Client: The target is a DUF4258 domain-containing protein from Calditrichota, or possibly one domain of it: MTHTTLSRHAQQRTGDRGISRVMIDAALAFGQKQRSDGSLYYIMTRRAVRDMLRVFQPDNPDRYRGLVVVCSPDKRTVITCFKNDNWTRKIRHKR
The starting nanobody, numbered sequentially along its chain, is: DVQLVESGGGLVQPGGSLRLSCAASESISDYDFWAWYRQGPGEQRELVAVILSGGRTMYADSVKGRFTISRDNAKNMVYLLMSNLRPEDTAVYYCNRIKEEPWGQGTQVTVSS

The two are predicted to dock like this:
Amino acid sequence: MTHTTLSRHAQQRTGDRGISRVMIDAALAFGQKQRSDGSLYYIMTRRAVRDMLRVFQPDNPDRYRGLVVVCSPDKRTVITCFKNDNWTRKIRHKR
Amino acid sequence: DVQLVESGGGLVQPGGSLRLSCAASESISDYDFWAWYRQGPGEQRELVAVILSGGRTMYADSVKGRFTISRDNAKNMVYLLMSNLRPEDTAVYYCNRIKEEPWGQGTQVTVSS
């Protein structure tokens, strides 16, 4: 089985921000996909969390909301991850 | 465009088993996430099982412990092993990459005594 690799930057973000590998996997599976700056953005919107909960019930699902995972277009590498309540506005302005 | 062909459905008695297969027209990327969905009469298509590129699986509560999703990248196949089938599992089953289109025609599973 081939795991999506975390960059060194993304690894540090998981340690610093309390973002687990399971949370990253959930964003890659259920997050709203947007392409920006040559990368794929997966955003854990309220709808994405609701969709996740149909097949996965973590202890505190509210921790998943607002998570953004940025990965390479081929999904091989998670470049970075962060939490952002204004993800749609911020992503659009980065174009 | 990826074309998807689901197969392996049929009529079974309650408690029976089936293995559904999903063939993709192109090589499945090792990094794609795959899912099985189902749609009963008059219902919306619902997510049933997910397999991530790293092999993590997730299941709807209604099928946990009874269904197993798997993939064989060398054969470009995704499977759903269904055990202990119940009448409420009656539906057309579809495979797809998560959040992708288009859909295949699906395969009918009917659980009836």
């Amino acid at each position: 089985m081939t795991h999506t690799t975390l960059s060194r930057h993304a690894q540090q973000r998981t340690g610093d921000r309390g973002i687990s590998r399971v949370m990253i996997d959930a964003a890659l599976a259920f997050g709203q996909k947007q392409r920006s700056d040559g990368s794929l953005y997966y955003i854990m919107t309220r709808r994405a969390v609701r969709d996740m909960l149909r097949v996965f019930q973590p202890d505190n699902p509210d921790r998943y909301r607002g998570l953004v995972v940025v990965c390479s277009p081929d999904k091989r590498t998670v470049i970075t991850c962060f939490k952002n309540d204004n993800w749609t506005r911020k992503i659009r302005h980065k174009r | 465009d990826v074309q998807l062909v689901e197969s392996g459905g049929g009529l079974v008695q309650p408690g029976g088993s089936l293995r559904l297969s999903c063939a993709a027209s192109e090589s499945i990327s090792d990094y794609d996430f795959w899912a099985w969905y189902r749609q009963g009469p008059g219902e919306q298509r619902e997510l049933v099982a997910v397999i991530l590129s790293g092999g993590r699986t997730m299941y709807a509560d209604s099928v946990k412990g009874r269904f197993t999703i798997s993939r064989d990248n060398a054969k470009n196949m995704v499977y759903l092993l269904m055990s202990n089938l119940r009448p409420e599992d009656t539906a057309v089953y579809y495979c797809n990459r998560i959040k992708e289109e288009p859909w295949g025609q699906g395969t009918q599973v009917t659980v009836s005594s």

Consultant: All structures and binding effects here are predictions, not experimental findings.

Client: Is Y31Q, in CDR1, likely to gain or lose affinity?

Consultant: Likely to lose it. The binder's Tyr31 rests against the target's loop residues Thr2, Lys75 and Arg76, whereas the glutamine variant cannot be reliably placed. A broad ring probably spans these loops better than a flexible amide.

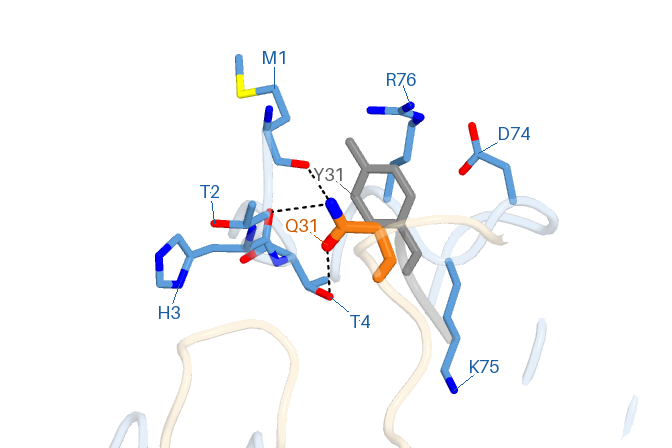
Y31Q near target Thr2, Lys75 and Arg76, with the old side chain gray, the new one orange and target residues blue. Each close-up shows one of several predicted models, with close polar atoms joined by dashes; the description keeps to bonds found in a majority of the models.

Client: Does R56Y, in CDR2, raise binding?

Consultant: No, it lowers predicted binding. Arg56 forms a salt bridge with Asp25 on a target helix. Neutral tyrosine cannot replace that charge pairing, which may be why its binding position is uncertain.

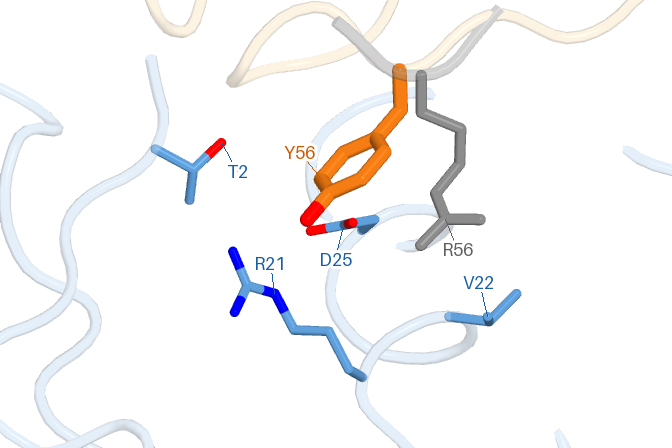
R56Y near target Val22 and Asp25.

Client: Is binding preserved, improved or reduced after F33P, in CDR1?

Consultant: Improved, in the prediction, so this becomes the parent, the design that further swaps build on. Phe33 touches the target's Leu28 and Ala29, and proline keeps only Ala29. The contacts don't explain the gain, though proline may stiffen the loop.

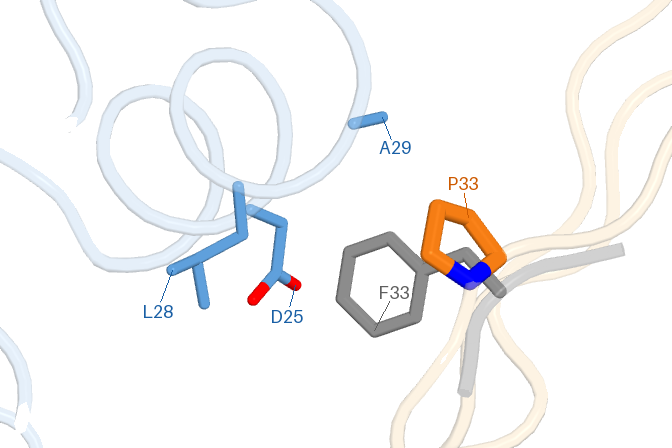
F33P beside target Leu28 and Ala29.

Client: How is affinity likely to respond to V50T, in CDR2?

Consultant: It likely falls sharply. Val50 lies against the target's Phe30, and threonine yields no dependable complex. The two are similar in shape, so the probable cost is a hydroxyl facing a hydrophobic ring.

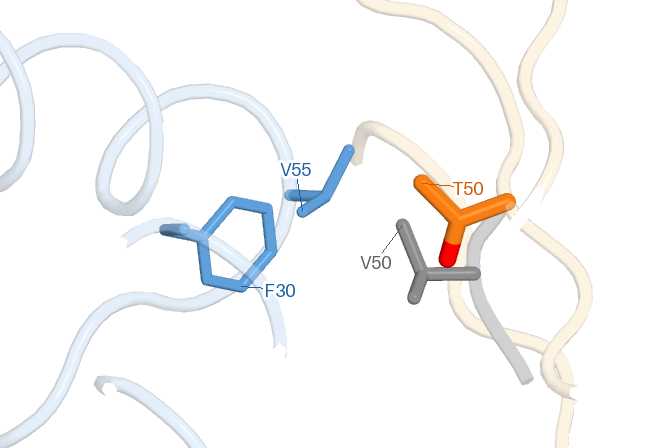
V50T with target Phe30 and Val55.

Client: Would P33W raise binding?

Consultant: It wouldn't; predicted binding drops steeply. Pro33 sits against the target's Ala29, while the tryptophan variant has no clear placement. Since proline also beats phenylalanine, this spot seems to favor a compact residue.

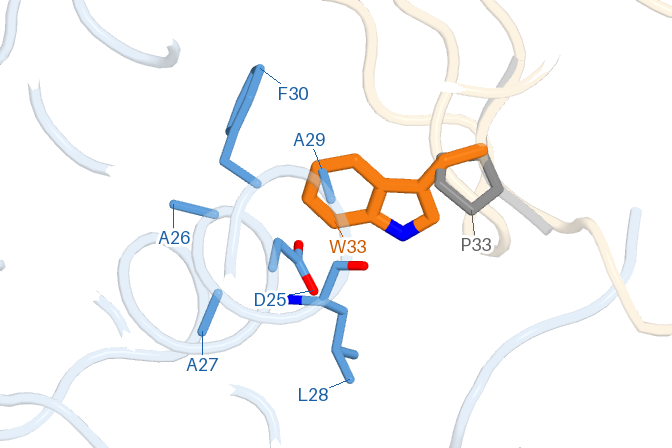
P33W laid onto the parent's pose, near target Leu28, Ala29 and Phe30.

Client: What happens to binding after G55A, in CDR2?

Consultant: It is greatly reduced in the model. Gly55 only grazes the target's Met1, and the alanine variant's position is unresolved. So faint a contact explains little; the loop may need a backbone shape that glycine adopts easily.

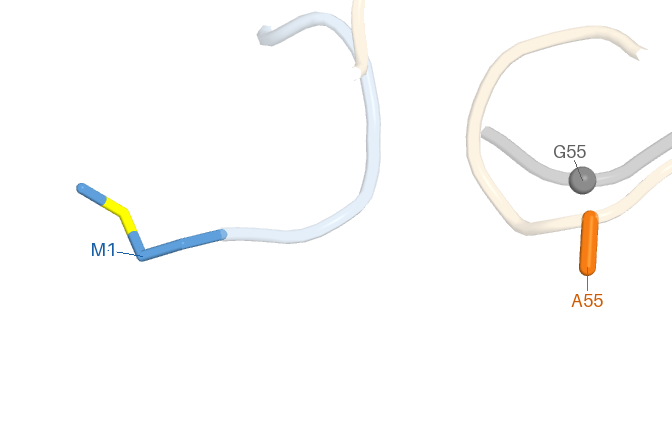
G55A beside target Met1.

Client: Is Y31N likely to gain or lose affinity?

Consultant: Likely to lose a great deal. In this parent, Tyr31 covers the target's Thr2, His3, Thr4, Lys75 and Arg76. Asparagine loses Thr2 and merely brushes the rest, apparently too small to fill the space.

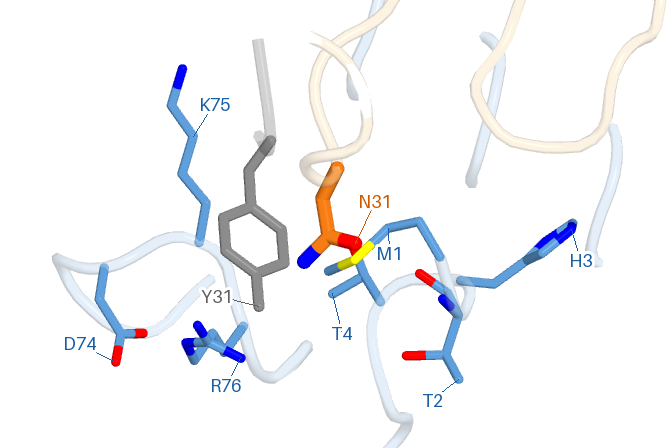
Y31N among target Thr2, His3, Thr4, Lys75 and Arg76.

Client: Does K99N, in CDR3, raise binding?

Consultant: It does in the prediction, and joins F33P in the parent. Lys99 leans on the target's Phe30, hydrogen-bonds to its backbone and forms a salt bridge with the target's Asp51. Asparagine keeps only the hydrogen bond, so contacts alone don't account for the gain. A shorter side chain may cost less to hold still.

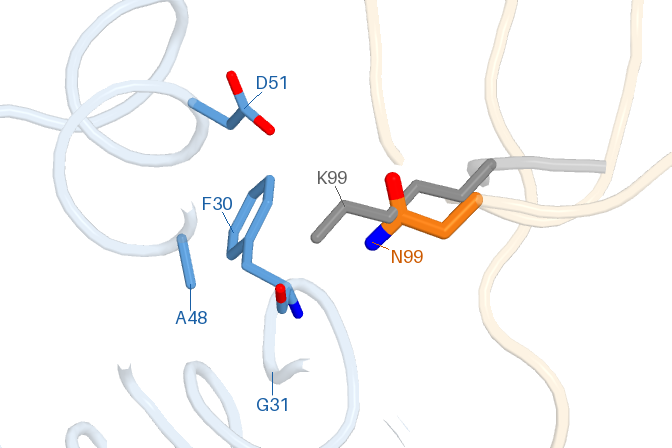
K99N near target Phe30 and Asp51.

Client: Is binding preserved, improved or reduced with D32Y, in CDR1?

Consultant: Heavily reduced, by prediction. Asp32 pairs with the target's Lys75, and no trustworthy arrangement emerges with tyrosine. The swap removes a complementary charge and adds bulk, and either could matter.

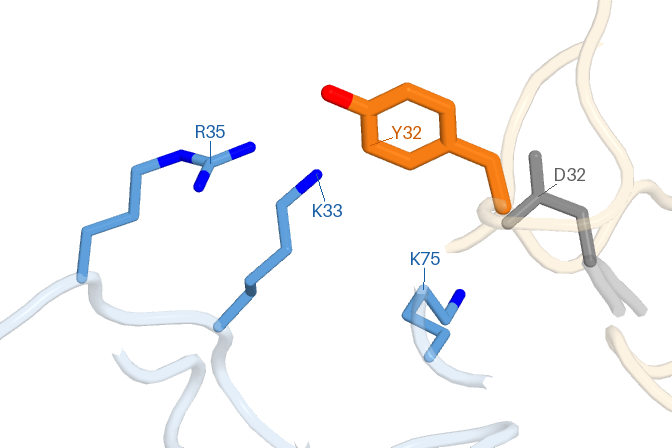
D32Y near target Lys33 and Lys75.

Client: With Asn99 in place, is Y31N likely to gain or lose affinity?

Consultant: Likely to lose heavily. Tyr31 still bridges the target's N-terminal loop and its Lys75 and Arg76, and this time the asparagine variant has no settled position. The ring's breadth again seems to be what is missing.

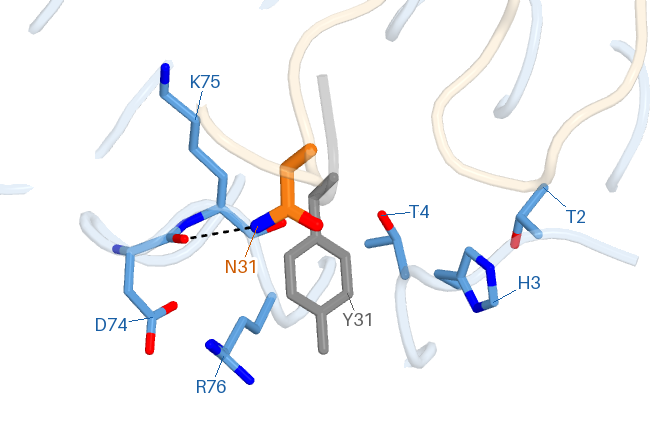
Y31N between target Thr2, His3 and Thr4 and target Lys75 and Arg76.

Client: Does E100L, in CDR3, raise binding?

Consultant: No, it is expected to lower it greatly. Glu100 makes a salt bridge with Lys33 on a target strand. With leucine, which offers that charge no partner, the complex is poorly defined. An acid appears to belong here.

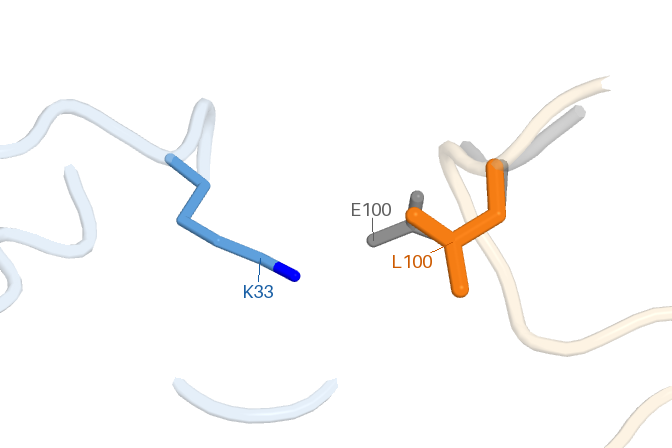
E100L laid onto the parent's pose, beside target Lys33.

Client: How does binding fare after N99P?

Consultant: Modelled binding is much reduced. Asn99 hydrogen-bonds to the backbone of the target's Phe30, and the proline variant cannot be positioned with confidence. Unlike lysine and asparagine, proline has no hydrogen-bond donor, and it may also distort CDR3.

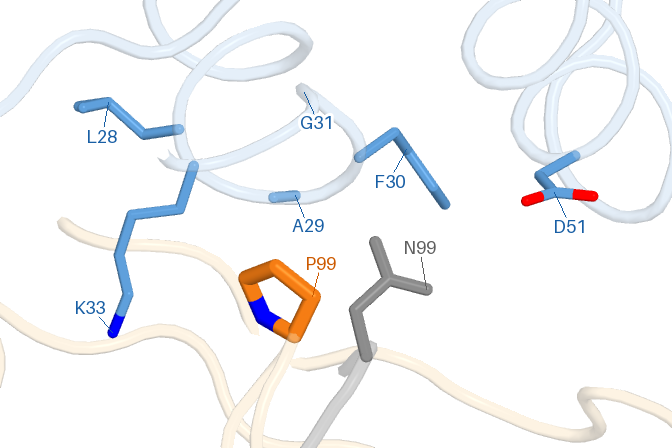
N99P near target Ala29, Phe30 and Gly31.

Client: Is D30S, in CDR1, likely to gain or lose affinity?

Consultant: Likely neither; affinity probably holds, and the parent stays. Aspartate and serine both touch the target's Thr2, so the charge seems dispensable. The binder's Asn99 loses its hydrogen bond to the target's Phe30 without evident cost, which cautions against making too much of that bond.

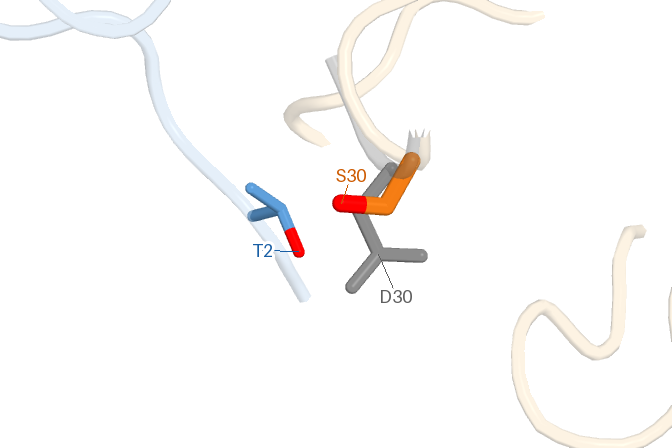
D30S beside target Thr2.

Client: Does Y31Q raise binding in the current parent?

Consultant: It doesn't; predicted binding falls a long way. Glutamine hydrogen-bonds to the target's Thr4 and Lys75, and the binder gains a salt bridge from Asp30 to target Arg76 and a hydrogen bond from Asn99 to target Gly31. But the tyrosine's contacts with target Thr2 and His3 vanish. So do the backbone bonds from the binder's Ser53 and Gly54 to Thr2, and Leu52's contact with target Asp25. The new polar contacts apparently cannot repay a loosened CDR2.

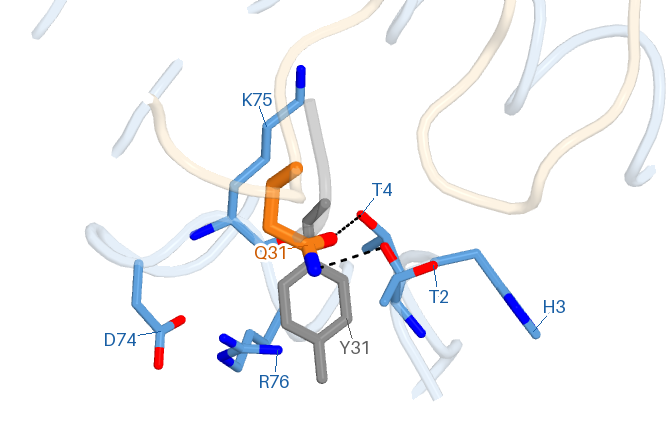
Y31Q with target Thr2, Thr4, Lys75 and Arg76.

Client: Is binding preserved, improved or reduced following L52N, in CDR2?

Consultant: Strongly reduced, in the model. Leu52 nestles against the target's Asp25, which asparagine hardly reaches. The binder's Tyr31 also loses target His3 and Thr4, and its Ile98 loses target Ala29. Leucine's nonpolar bulk probably helps seat the neighboring loops.

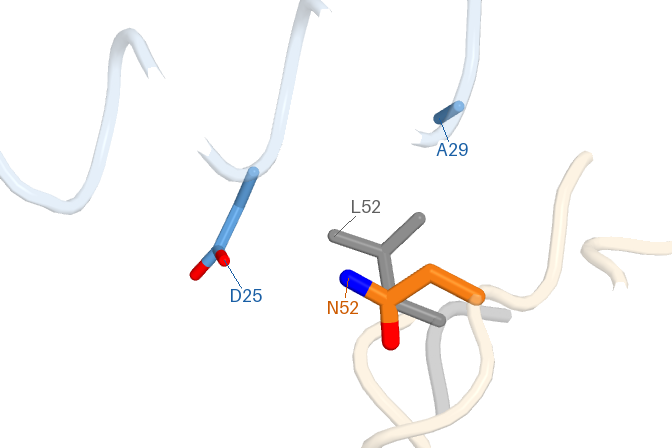
L52N near target Asp25 and Ala29.

Client: Would M58W, in CDR2, likely gain or lose affinity?

Consultant: Likely gain, and it is carried forward. Met58 contacts the target's Phe30, Val55 and Phe56. Tryptophan keeps those and extends to target Asp25 and Ala26, while the binder's Arg56 settles against target Val22 and Asp25. The large ring seems to fill out this mostly hydrophobic patch.

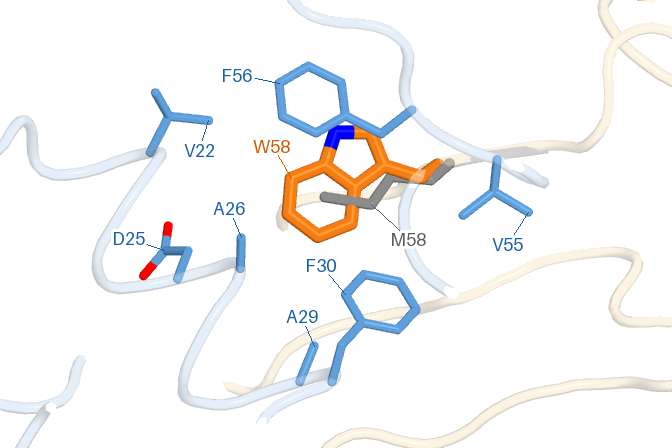
M58W among target Asp25, Ala26, Phe30, Val55 and Phe56.

Client: Does W58L raise binding?

Consultant: No, it is computed to lower it sharply. Of tryptophan's partners on the target, leucine retains only Phe30 and Val55, and the binder's Leu52 and Tyr31 lose contacts too. A new salt bridge from framework Glu46 to target Arg54 and a hydrogen bond from Asn99 to target Gly31 don't compensate. This site seems to need reach as well as hydrophobicity.

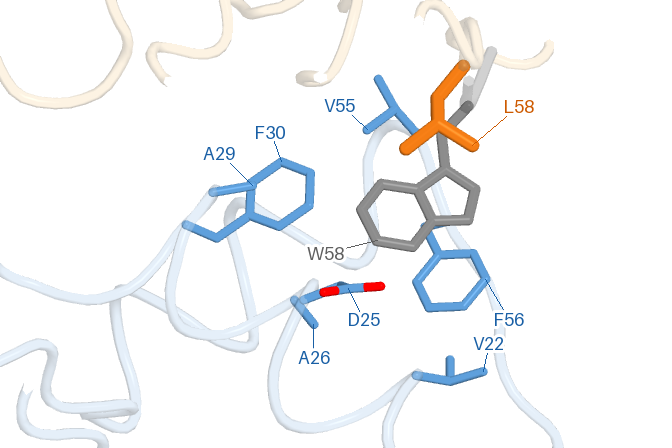
W58L facing target Ala26, Phe30, Val55 and Phe56.

Client: What becomes of binding with S29L, in CDR1?

Consultant: It is predicted to be preserved, so the parent is unchanged. Ser29 skims the target's Asp74 and Lys75, and leucine makes no lasting contact, suggesting a peripheral position. The binder's Tyr31 loses target Thr4, and Ser53 its backbone-to-backbone bond with target Thr2, at no clear cost.

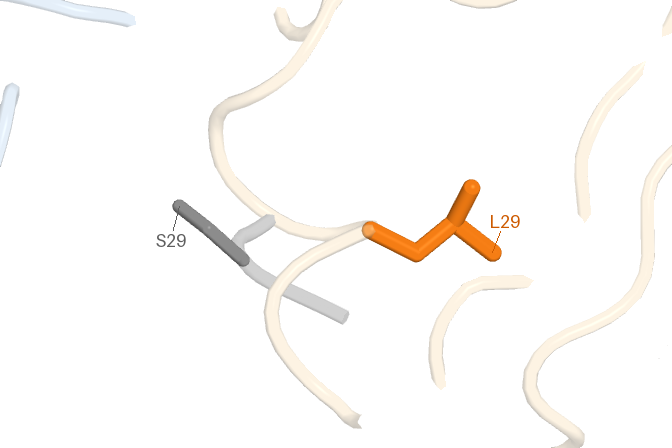
S29L with the old binder laid onto the new pose and no target residue close enough to draw.

Client: Alongside Trp58, is R56Y likely to gain or lose affinity?

Consultant: Likely to lose a lot. Arg56 now lies along the target's Val22 and Asp25 while keeping its salt bridge to Asp25, and the tyrosine variant again lacks a credible placement. A ring could supply surface, but the charge probably matters more.

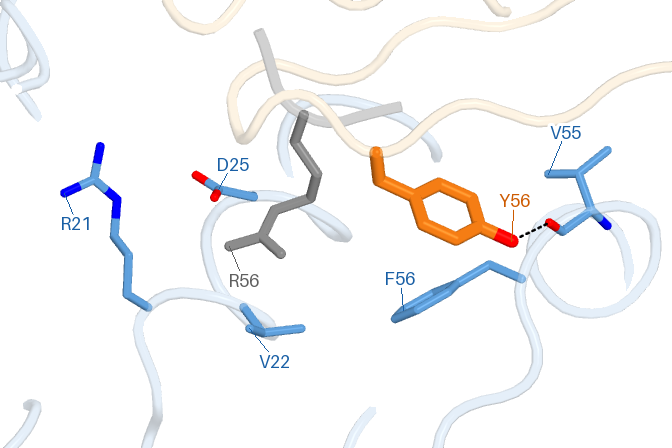
R56Y near target Arg21, Val22 and Asp25.

Client: Which design comes out best overall?

Consultant: F33P/K99N/M58W, which has a confidently modelled interface and is predicted to bind far better than the start: DVQLVESGGGLVQPGGSLRLSCAASESISDYDPWAWYRQGPGEQRELVAVILSGGRTWYADSVKGRFTISRDNAKNMVYLLMSNLRPEDTAVYYCNRINEEPWGQGTQVTVSS

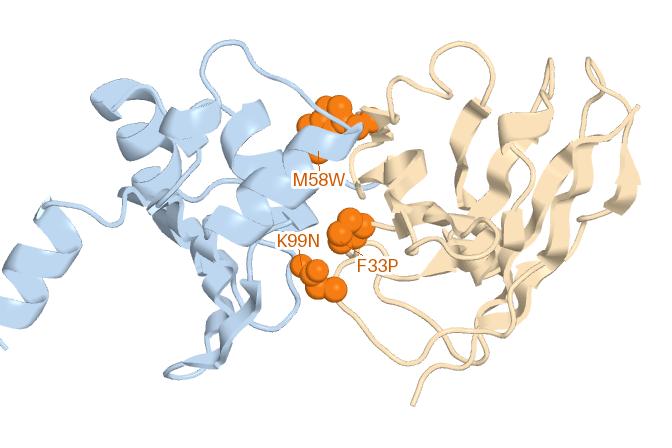
The whole final complex, with the target pale blue, the binder pale orange and side chains that differ from the start as orange spheres.

Client: What does this target want from a binder?

Consultant: The predictions favor nonpolar cover for the target's surface around Ala29, Phe30, Val55 and Phe56. The binder supplies it through a large aromatic at 58, aliphatic Val50 and Leu52, and compact Pro33, with Leu47 and Ile98 also in contact. Its Tyr31 spans the target's N-terminal loop and Lys75 and Arg76, while Ser53 and Gly54 bond to the backbone of target Thr2.

They also favor matched charges: binder Asp32 with target Lys75, binder Arg56 with target Asp25, and binder Glu100 with target Lys33. Asparagine is preferred at binder position 99, though its hydrogen bond is not a steady feature, and positions 29 and 30 tolerate the swaps tried.

They weigh against neutralizing those charges, making 50 or 52 polar, and replacing the rings at 31 or 58 with smaller side chains. Tryptophan at 33, alanine for Gly55 and proline at 99 are likewise predicted to weaken binding.